Side-chain replacements in a minibinder against an FeS cluster biogenesis domain-containing protein

The target is an FeS cluster biogenesis domain-containing protein: MLTLTENATIAVKSLTEQVSTDTGGLRISEAVAPETGYALAIAGAPEPDDTVVESAGARVFVDRAASIALDDRVLDARVSDDGSVGFALAQQR

Starting minibinder: EELRRRIRRLLEEARRELRRRARRDPYAREALRAFEDMFDWALEKLVEYGGDFRYSLVYDERGRLAAVALVGRDAEGNPVEVIKAKFPPENQ

Modelled complex:
């Protein structure tokens, strides 16, 4: 299952609290250009087939295709001073 | 060392592409600001992971530039992605 670092948990909660309902989360899906990796977006709710990862109040929704590939990954993040967020998806150690 | 120089060149290429788009596209301008702010962090993460990477542009459902992703494999061959963008609300 995809796991979140402490920094990623903080970042996801921050992003989703500002935008949508209590059911919102960060959605990870295959990008429009599939050779490029994954797209991240704020969503108000998961899609029916999404895998939901919840950690300390942070919600991440992973579409079905991505959930297979990301099952052993970790999501890390950094929040910048201007409120932007960088995410990293890498192998669990 | 050579890995760090290669990754820095990759990040500089992505920055140049964003600058080119930012001249006419406010979404690219926002992505550029986020990318510049996160430049050193992304460099450190990719050097830490090792391996080979490329950048790609990520678009939302409306065809607007939403993010720049750094995609590749780490030194062990495992997939890696680092994404640098601000995520503005869809309605704003």
């Amino acid at each position: 299952m995809l796991t979140l670092t402490e920094n990623a948990t903080i970042a996801v909660k921050s992003l989703t609290e500002q935008v949508s309902t209590d059911t919102g989360g960060l959605r990870i899906s295959e990008a429009v250009a599939p050779e490029t990796g994954y797209a991240l977006a704020i969503a108000g709710a998961p899609e029916p087939d999404d895998t939901v990862v919840e950690s300390a109040g942070a919600r991440v929704f992973v579409d079905r295709a991505a959930s297979i590939a990301l099952d052993d990954r970790v999501l890390d993040a950094r929040v910048s001073d201007d409120g932007s967020v960088g995410f990293a998806l890498a192998q669990q150690r | 060392e050579e890995l760090r120089r290669r990754i820095r060149r990759l990040l500089e290429e992505a920055r140049r592409e964003l600058r080119r788009r930012a001249r006419r596209d406010p979404y690219a301008r926002e992505a550029l600001r986020a990318f510049e702010d996160m430049f050193d962090w992304a460099l450190e993460k990719l050097v830490e992971y090792g391996g080979d990477f490329r950048y790609s542009l990520v678009y939302d459902e409306r065809g607007r530039l939403a993010a720049v992703a750094l995609v590749g494999r780490d030194a062990e061959g495992n997939p890696v992605e680092v994404i640098k963008a601000k995520f503005p609300p869809e309605n704003q």

All structures and effects on binding described here come from computation rather than experiment.

Round 1. The starting binder, which is the first baseline, receives Ala34→Ile, Trp41→Thr, Arg54→Tyr and Ser56→Leu. The set is predicted to be strongly deleterious. In the baseline, Trp41 on helix 2 lies across target Ala77, Arg78, Gly86, Phe87 and Ala88, and binder Arg54 hydrogen-bonds to the backbone of target Glu35. Ala34 and Ser56 only graze the target. Losing the broad indole is a plausible cause, but the variant cannot be placed reliably, so its own contacts are unknown.

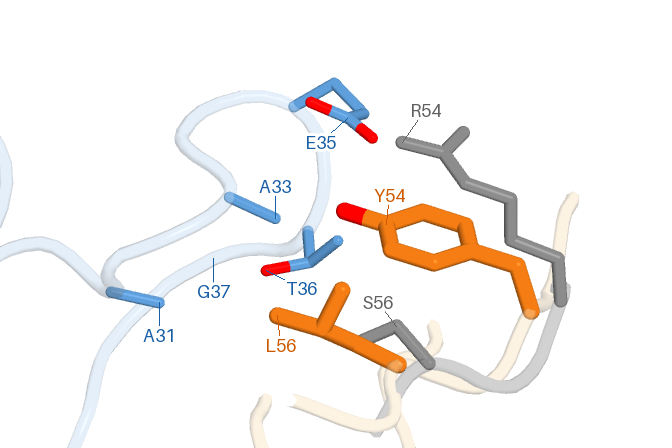
Arg54→Tyr and Ser56→Leu are overlaid on the baseline pose near target Glu35, Thr36 and Gly37, with old side chains gray, new ones orange and target residues blue. The close-ups each come from a single predicted structure, whose polar contacts are dashed; the description keeps to bonds found in a majority of the models.

Round 2. Arg33→Ser with Val80→Leu is predicted to be deleterious. Binder Arg33, on helix 2, has no stable partner on the target, and Val80, on strand 3, just brushes target Leu89. No dependable complex emerges, and these sparse contacts do not explain why.

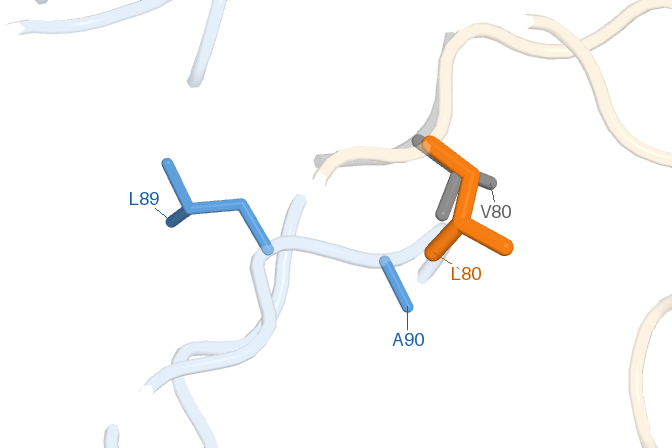
Val80→Leu is shown beside target Leu89 and Ala90.

Round 3. Pairing Val80→Ser with Lys86→Gln is predicted to be strongly deleterious. Both sit on binder strand 3 and make little or no direct contact, yet the binding mode becomes uncertain. Valine favors a strand more than serine or leucine does, so it may help shape the segment that pairs with the target's backbone.

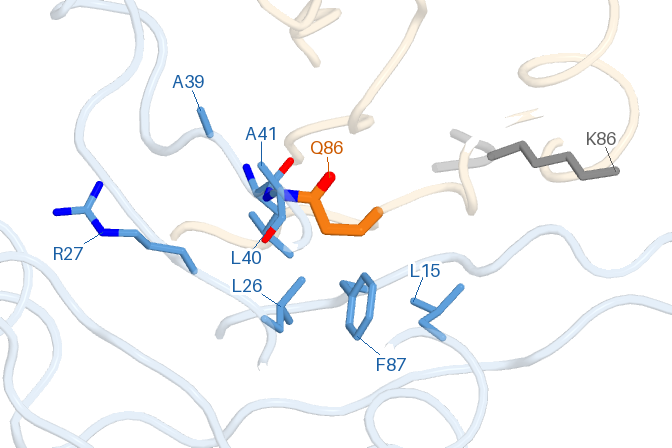
Lys86→Gln is superimposed on the baseline pose, with target Leu15, Leu40 and Phe87 among the residues drawn.

Round 4. The replacements are Lys45→Ser and Ala85→Ser, and their joint effect is predicted to be deleterious. Lys45 on binder helix 2 forms a salt bridge with target Asp76, which a short, uncharged serine cannot reproduce. Binder Ala85 only skims target Ser84 and Val85. The missing charge is the likelier culprit, though there is no trustworthy structure to check.

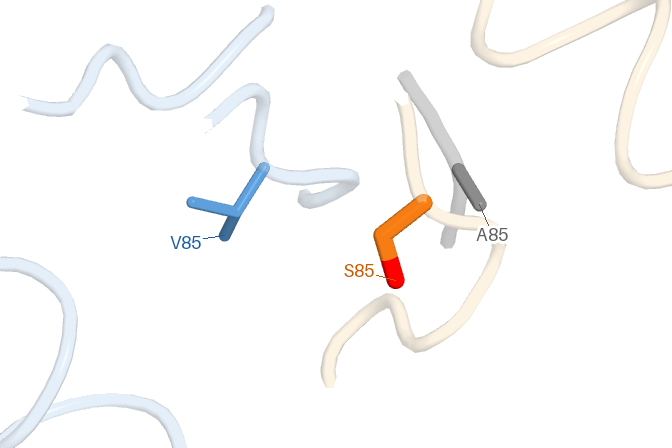
Ala85→Ser appears next to target Val85.

Round 5. Met38→Leu plus Pro79→Glu is predicted to be highly deleterious. Met38 on binder helix 2 rests against target Arg78, and Pro79 on strand 3 against target Arg73. Glutamate near an arginine looks attractive, but the variant finds no well-defined position. Methionine's flexible reach or proline's rigidity may matter more than a possible charge pair.

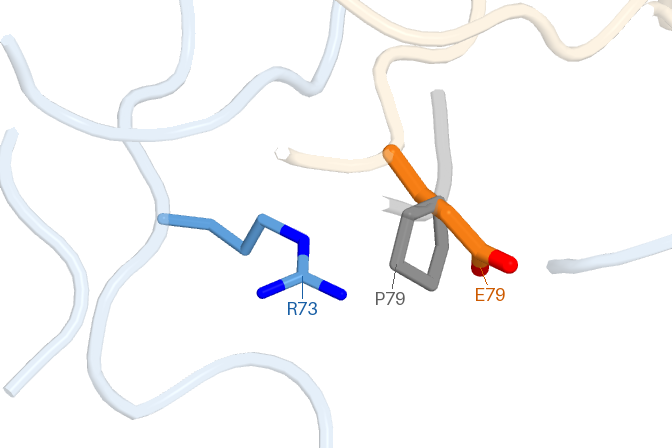
Pro79→Glu is laid onto the baseline pose beside target Arg73.

Round 6. Combining Trp41→Asp and Ala69→Asn is predicted to be strongly deleterious. Aspartate puts a small, charged group where the binder's indole covered the target strands around Gly86, while binder Ala69 had only marginal contact with target Thr36. Both variants lacking Trp41 fail to dock convincingly, which suggests this patch needs a large ring, although neither changes it alone.

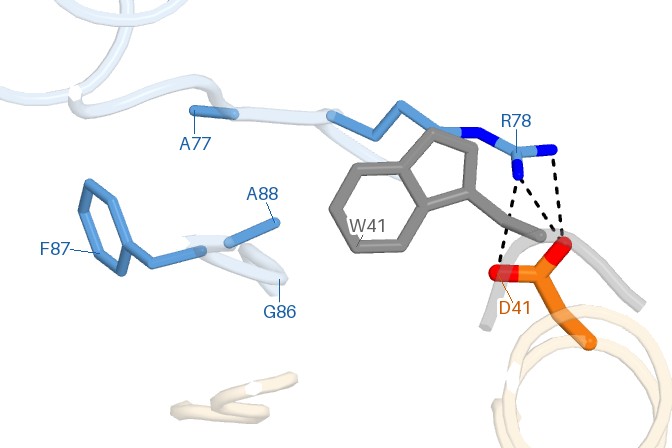
Trp41→Asp is shown against target Ala77, Arg78, Gly86, Phe87 and Ala88.

Round 7. This round brings Met38→Tyr, Val71→Thr, Val82→Ile and Lys86→Met, and is predicted to be neutral. Tyr38 leans on target Gly86 instead of Arg78. Thr71 trades packing against target Thr36 and Gly37 for a hydrogen bond to the target's Glu35 backbone, while binder Arg54 loses its own bond there. Ile82 still meets target Ala88, and Met86 hardly reaches target Ser84. Gains and losses seem to cancel, and the baseline stays.

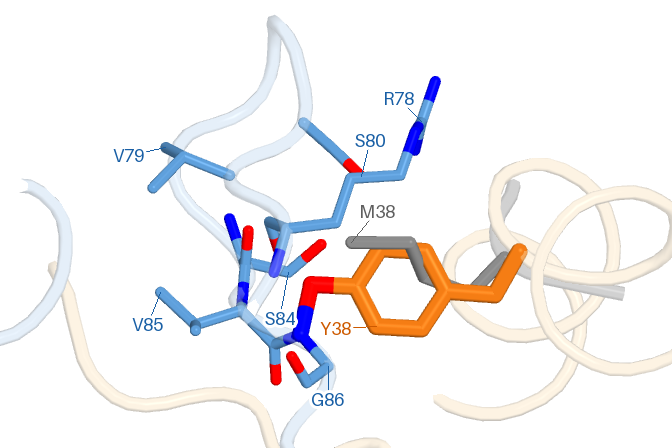
Met38→Tyr is drawn with target Arg78, Ser84 and Gly86.

Round 8. Arg33→Val together with Ser56→Leu is predicted to be deleterious. Binder Ser56, on strand 1, lies just within reach of target Thr36, so leucine may crowd that spot. Valine at binder position 33 removes no steady contact but suits a helix poorly. The bound arrangement is too uncertain to separate these ideas.

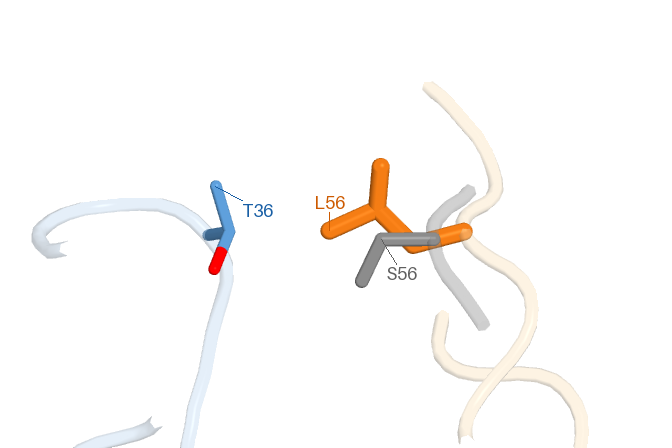
Ser56→Leu is shown next to target Thr36.

Round 9. With Asp37→Glu and Glu81→Gly, the effect is predicted to be severely deleterious. Binder Asp37 hydrogen-bonds to target Ser80. Glu81, on strand 3, lies against target Gly37 and Tyr38, bonds to the latter's backbone and pairs main chains with target Leu89. The variant has no reliable placement. Glycine deletes that side chain and probably loosens the strand, a more drastic change than lengthening an acid.

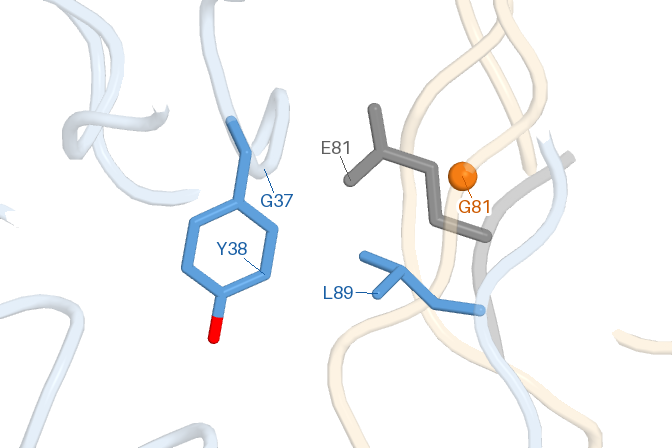
Glu81→Gly appears with target Gly37, Tyr38 and Leu89.

Round 10. Asp37→Gln with Lys84→Leu is predicted to be strongly beneficial. Gln37 gives up the hydrogen bond to target Ser80, settles against target Asp82 and Ser84, and carries no opposing negative charge. Leu84 lightly touches target Val85 and Gly86, where lysine had no steady contact. Binder Ala34 and Met38 now also meet target Ser84, and binder Phe87 gains a main-chain bond with target Gly83. A closer fit around this stretch may explain the gain, though neither replacement is isolated. Both enter the baseline.

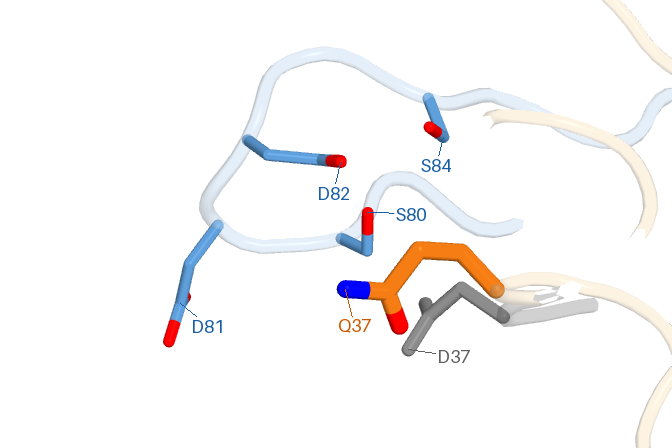
Asp37→Gln is shown near target Ser80, Asp82 and Ser84.

Round 11. Strand 3 takes Pro79→Ile, Glu81→Ser, Ile83→Val and Ala85→Tyr, a combination that is predicted to be deleterious. Backbone pairing survives, but Ile79 scarcely meets target Arg73, Ser81 drops the contacts with target Gly37 and Tyr38, and Val83 no longer reaches target Leu40. New packing, including Tyr85 against target Phe87, apparently cannot compensate. The strand seems to need its side chains as well as its main-chain bonds.

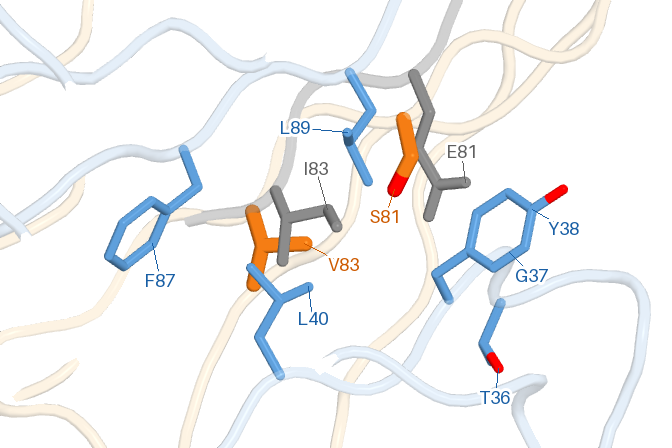
Glu81→Ser and Ile83→Val are drawn with target Gly37, Tyr38, Leu40, Phe87 and Leu89.

Round 12. Introducing Glu81→Arg and Leu84→Pro is predicted to be strongly deleterious. Arg81 stays paired with target Leu89 but bonds to the backbone of target Thr36 instead of Tyr38. Pro84 makes the same light contacts as leucine, while binder Phe87 leaves target Ile42 and binder Ala34 leaves target Ser84. Proline lacks an amide hydrogen and restricts the backbone, so it may distort strand 3.

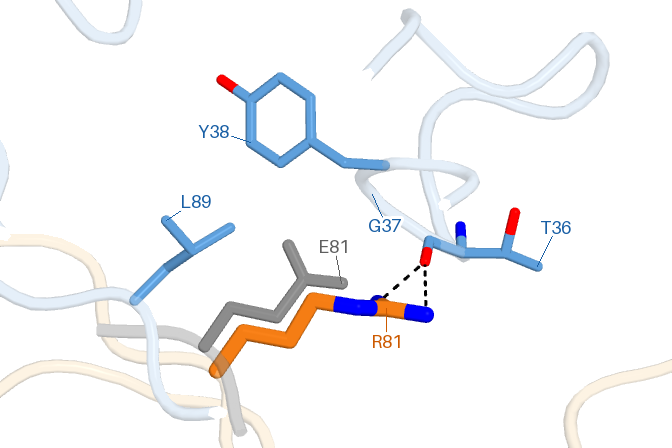
Glu81→Arg is shown beside target Thr36, Gly37, Tyr38 and Leu89.

Round 13. Glu1→Ser plus Pro89→Arg is predicted to be beneficial. Neither binder loop position contacts the target steadily, before or after. Elsewhere, binder Glu81 regains packing with target Tyr38, and binder Gln37 loses its contact with target Asp82. These shifts offer no clear explanation, though a more positive binder might suit this acidic target. The pair is carried forward.

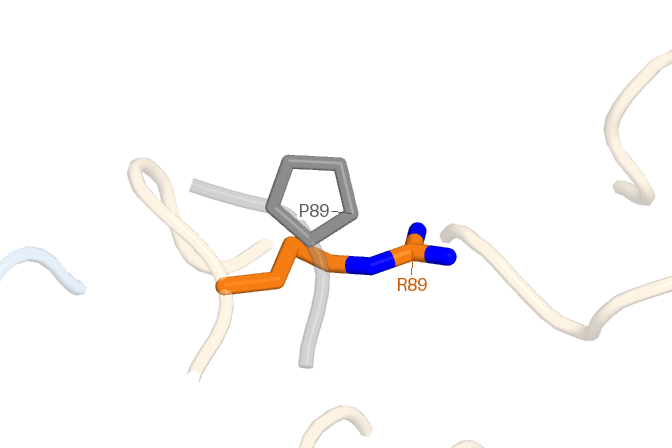
Pro89→Arg is shown with no target residue near enough to draw.

Round 14. The set Arg33→His, Ser56→Thr, Val82→Phe and Ala85→Lys is predicted to be deleterious. His33 gains a hydrogen bond to target Asp82, and Lys85 gains one to the backbone of target Leu40. The bulkier Thr56 and Phe82 keep their target partners, Thr36 and Ala88. However, binder Tyr49 comes off target Ala88 and binder Gln37 off target Ser80, so the added bonds may not repay the disturbed packing.

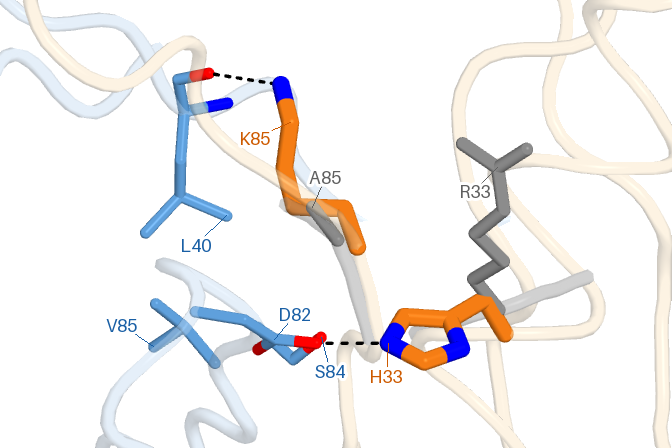
Ala85→Lys and Arg33→His appear with target Leu40, Asp82, Ser84 and Val85.

Round 15. Making Val58→Ala and Asp74→Thr is predicted to be neutral. These binder residues, on strands 1 and 2, lose only glancing contacts with target Thr36 and Gln91 respectively. Those contacts probably contribute little, and the baseline is unchanged.

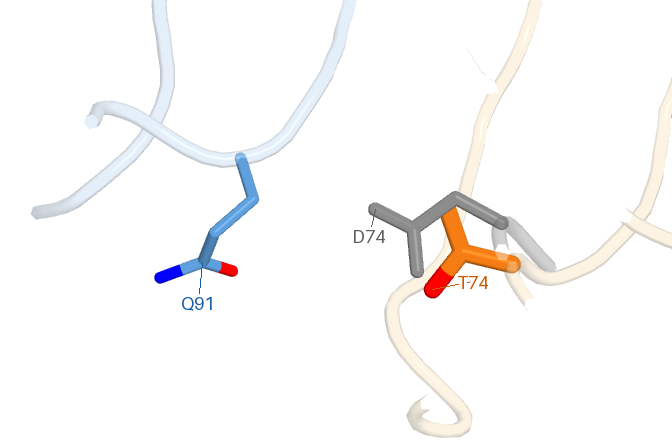
Asp74→Thr is shown near target Gln91.

Round 16. Gln37→Glu, Ser56→Ala, Ala69→Ser and Phe87→Leu arrive together, and the result is predicted to be beneficial. Glu37 keeps the packing against target Ser80 and Ser84 and adds a hydrogen bond to the former, despite the like charge of nearby target Asp82. Leu87 exchanges target Leu15 for target Phe87 while holding on to target Ile42 and Val85. Ala56 and Ser69 meet target Thr36 much as before, and binder Lys86 gains target Gly83. The new bond and rearranged hydrophobic contacts may both help. All four join the baseline.

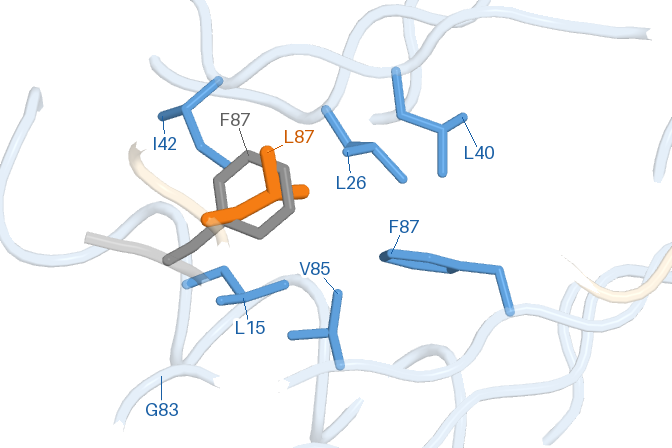
Binder Phe87→Leu is drawn among target Leu15, Ile42, Val85 and Phe87.

Round 17. Ala85→Gln with Lys86→Arg is predicted to be neutral. Gln85 adds a hydrogen bond to the backbone of target Leu40. Arg86 replaces lysine's packing against target Asp82 and Gly83 with a salt bridge to that aspartate and a bond to its backbone. The cost of desolvating and ordering these polar groups may offset their bonds. Neither is kept.

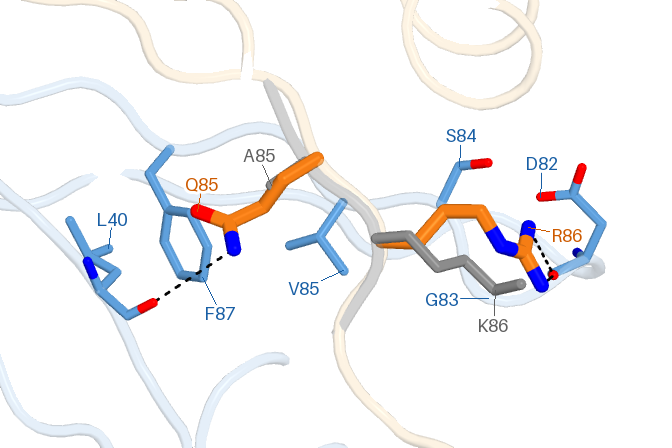
Ala85→Gln and Lys86→Arg are shown with target Leu40, Asp82, Gly83 and Val85.

Round 18. A variant carries Glu37→Thr, Arg54→His, Lys86→Tyr and Leu87→Glu, and the change is predicted to be deleterious. Glu87 keeps the main-chain bond to target Gly83 but abandons target Ile42, Val85 and Phe87, a nonpolar patch ill suited to a carboxylate. His54 loses the bond to target Glu35, Thr37 bonds to target Asp82 instead of Ser80, and Tyr86 makes only faint contacts. Binder Arg33 gains a salt bridge with target Asp82 and binder Pro88 reaches target Leu15 and Ile42, apparently without making up the difference.

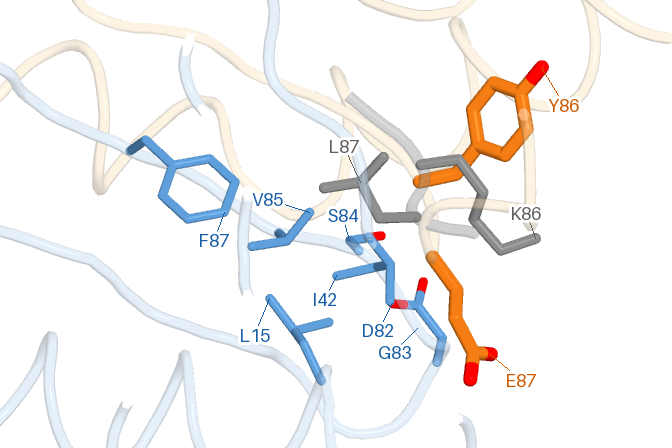
Leu87→Glu and Lys86→Tyr appear near target Ile42, Gly83, Val85 and Phe87.

The best design overall comes from round 16 and is predicted to bind far better than the start. Its net replacements are Glu1→Ser, Asp37→Glu, Ser56→Ala, Ala69→Ser, Lys84→Leu, Phe87→Leu and Pro89→Arg.

Final sequence: SELRRRIRRLLEEARRELRRRARRDPYAREALRAFEEMFDWALEKLVEYGGDFRYALVYDERGRLAAVSLVGRDAEGNPVEVILAKLPRENQ

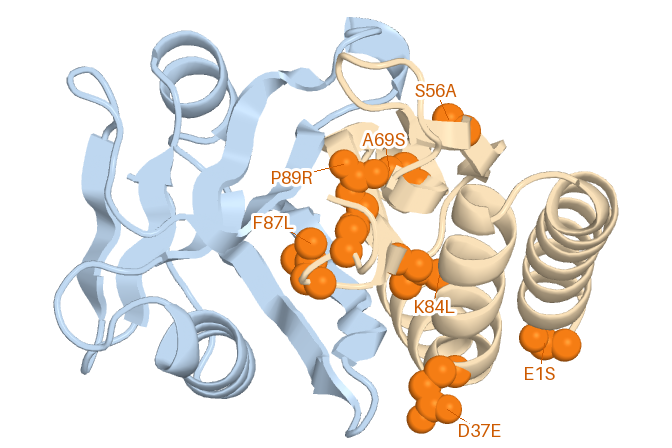
The whole final complex has the target in pale blue and the binder in pale orange, with side chains that differ from the start as orange spheres.

For this target, the predictions favor a binder whose strand 3 pairs through positions 81, 83 and 85 with the backbone of target Leu89, Phe87 and Val85. The preferred binder side chains are glutamate at 81, reaching target Tyr38, isoleucine at 83, covering target Leu40, and a hydrophobic residue such as leucine at 87, against target Ile42, Val85 and Phe87. Binder Pro79, Val80 and Leu84 complete the favored strand.

On helix 2, the predictions favor the large ring of Trp41 over target Gly86, the positive charge of Lys45 facing target Asp76, and glutamine or glutamate at 37 beside target Ser80 and Ser84. On strand 1, they favor Arg54 reaching the backbone of target Glu35 and a small residue at 56 against target Thr36.

They disfavor shrinking binder Trp41, putting glycine or proline in the middle of strand 3, adding bulk at 56 and placing an acid at 87. Extra polar bonds from binder positions 85 and 86 bring no predicted gain. Every round combines replacements, so each single-position preference remains an inference.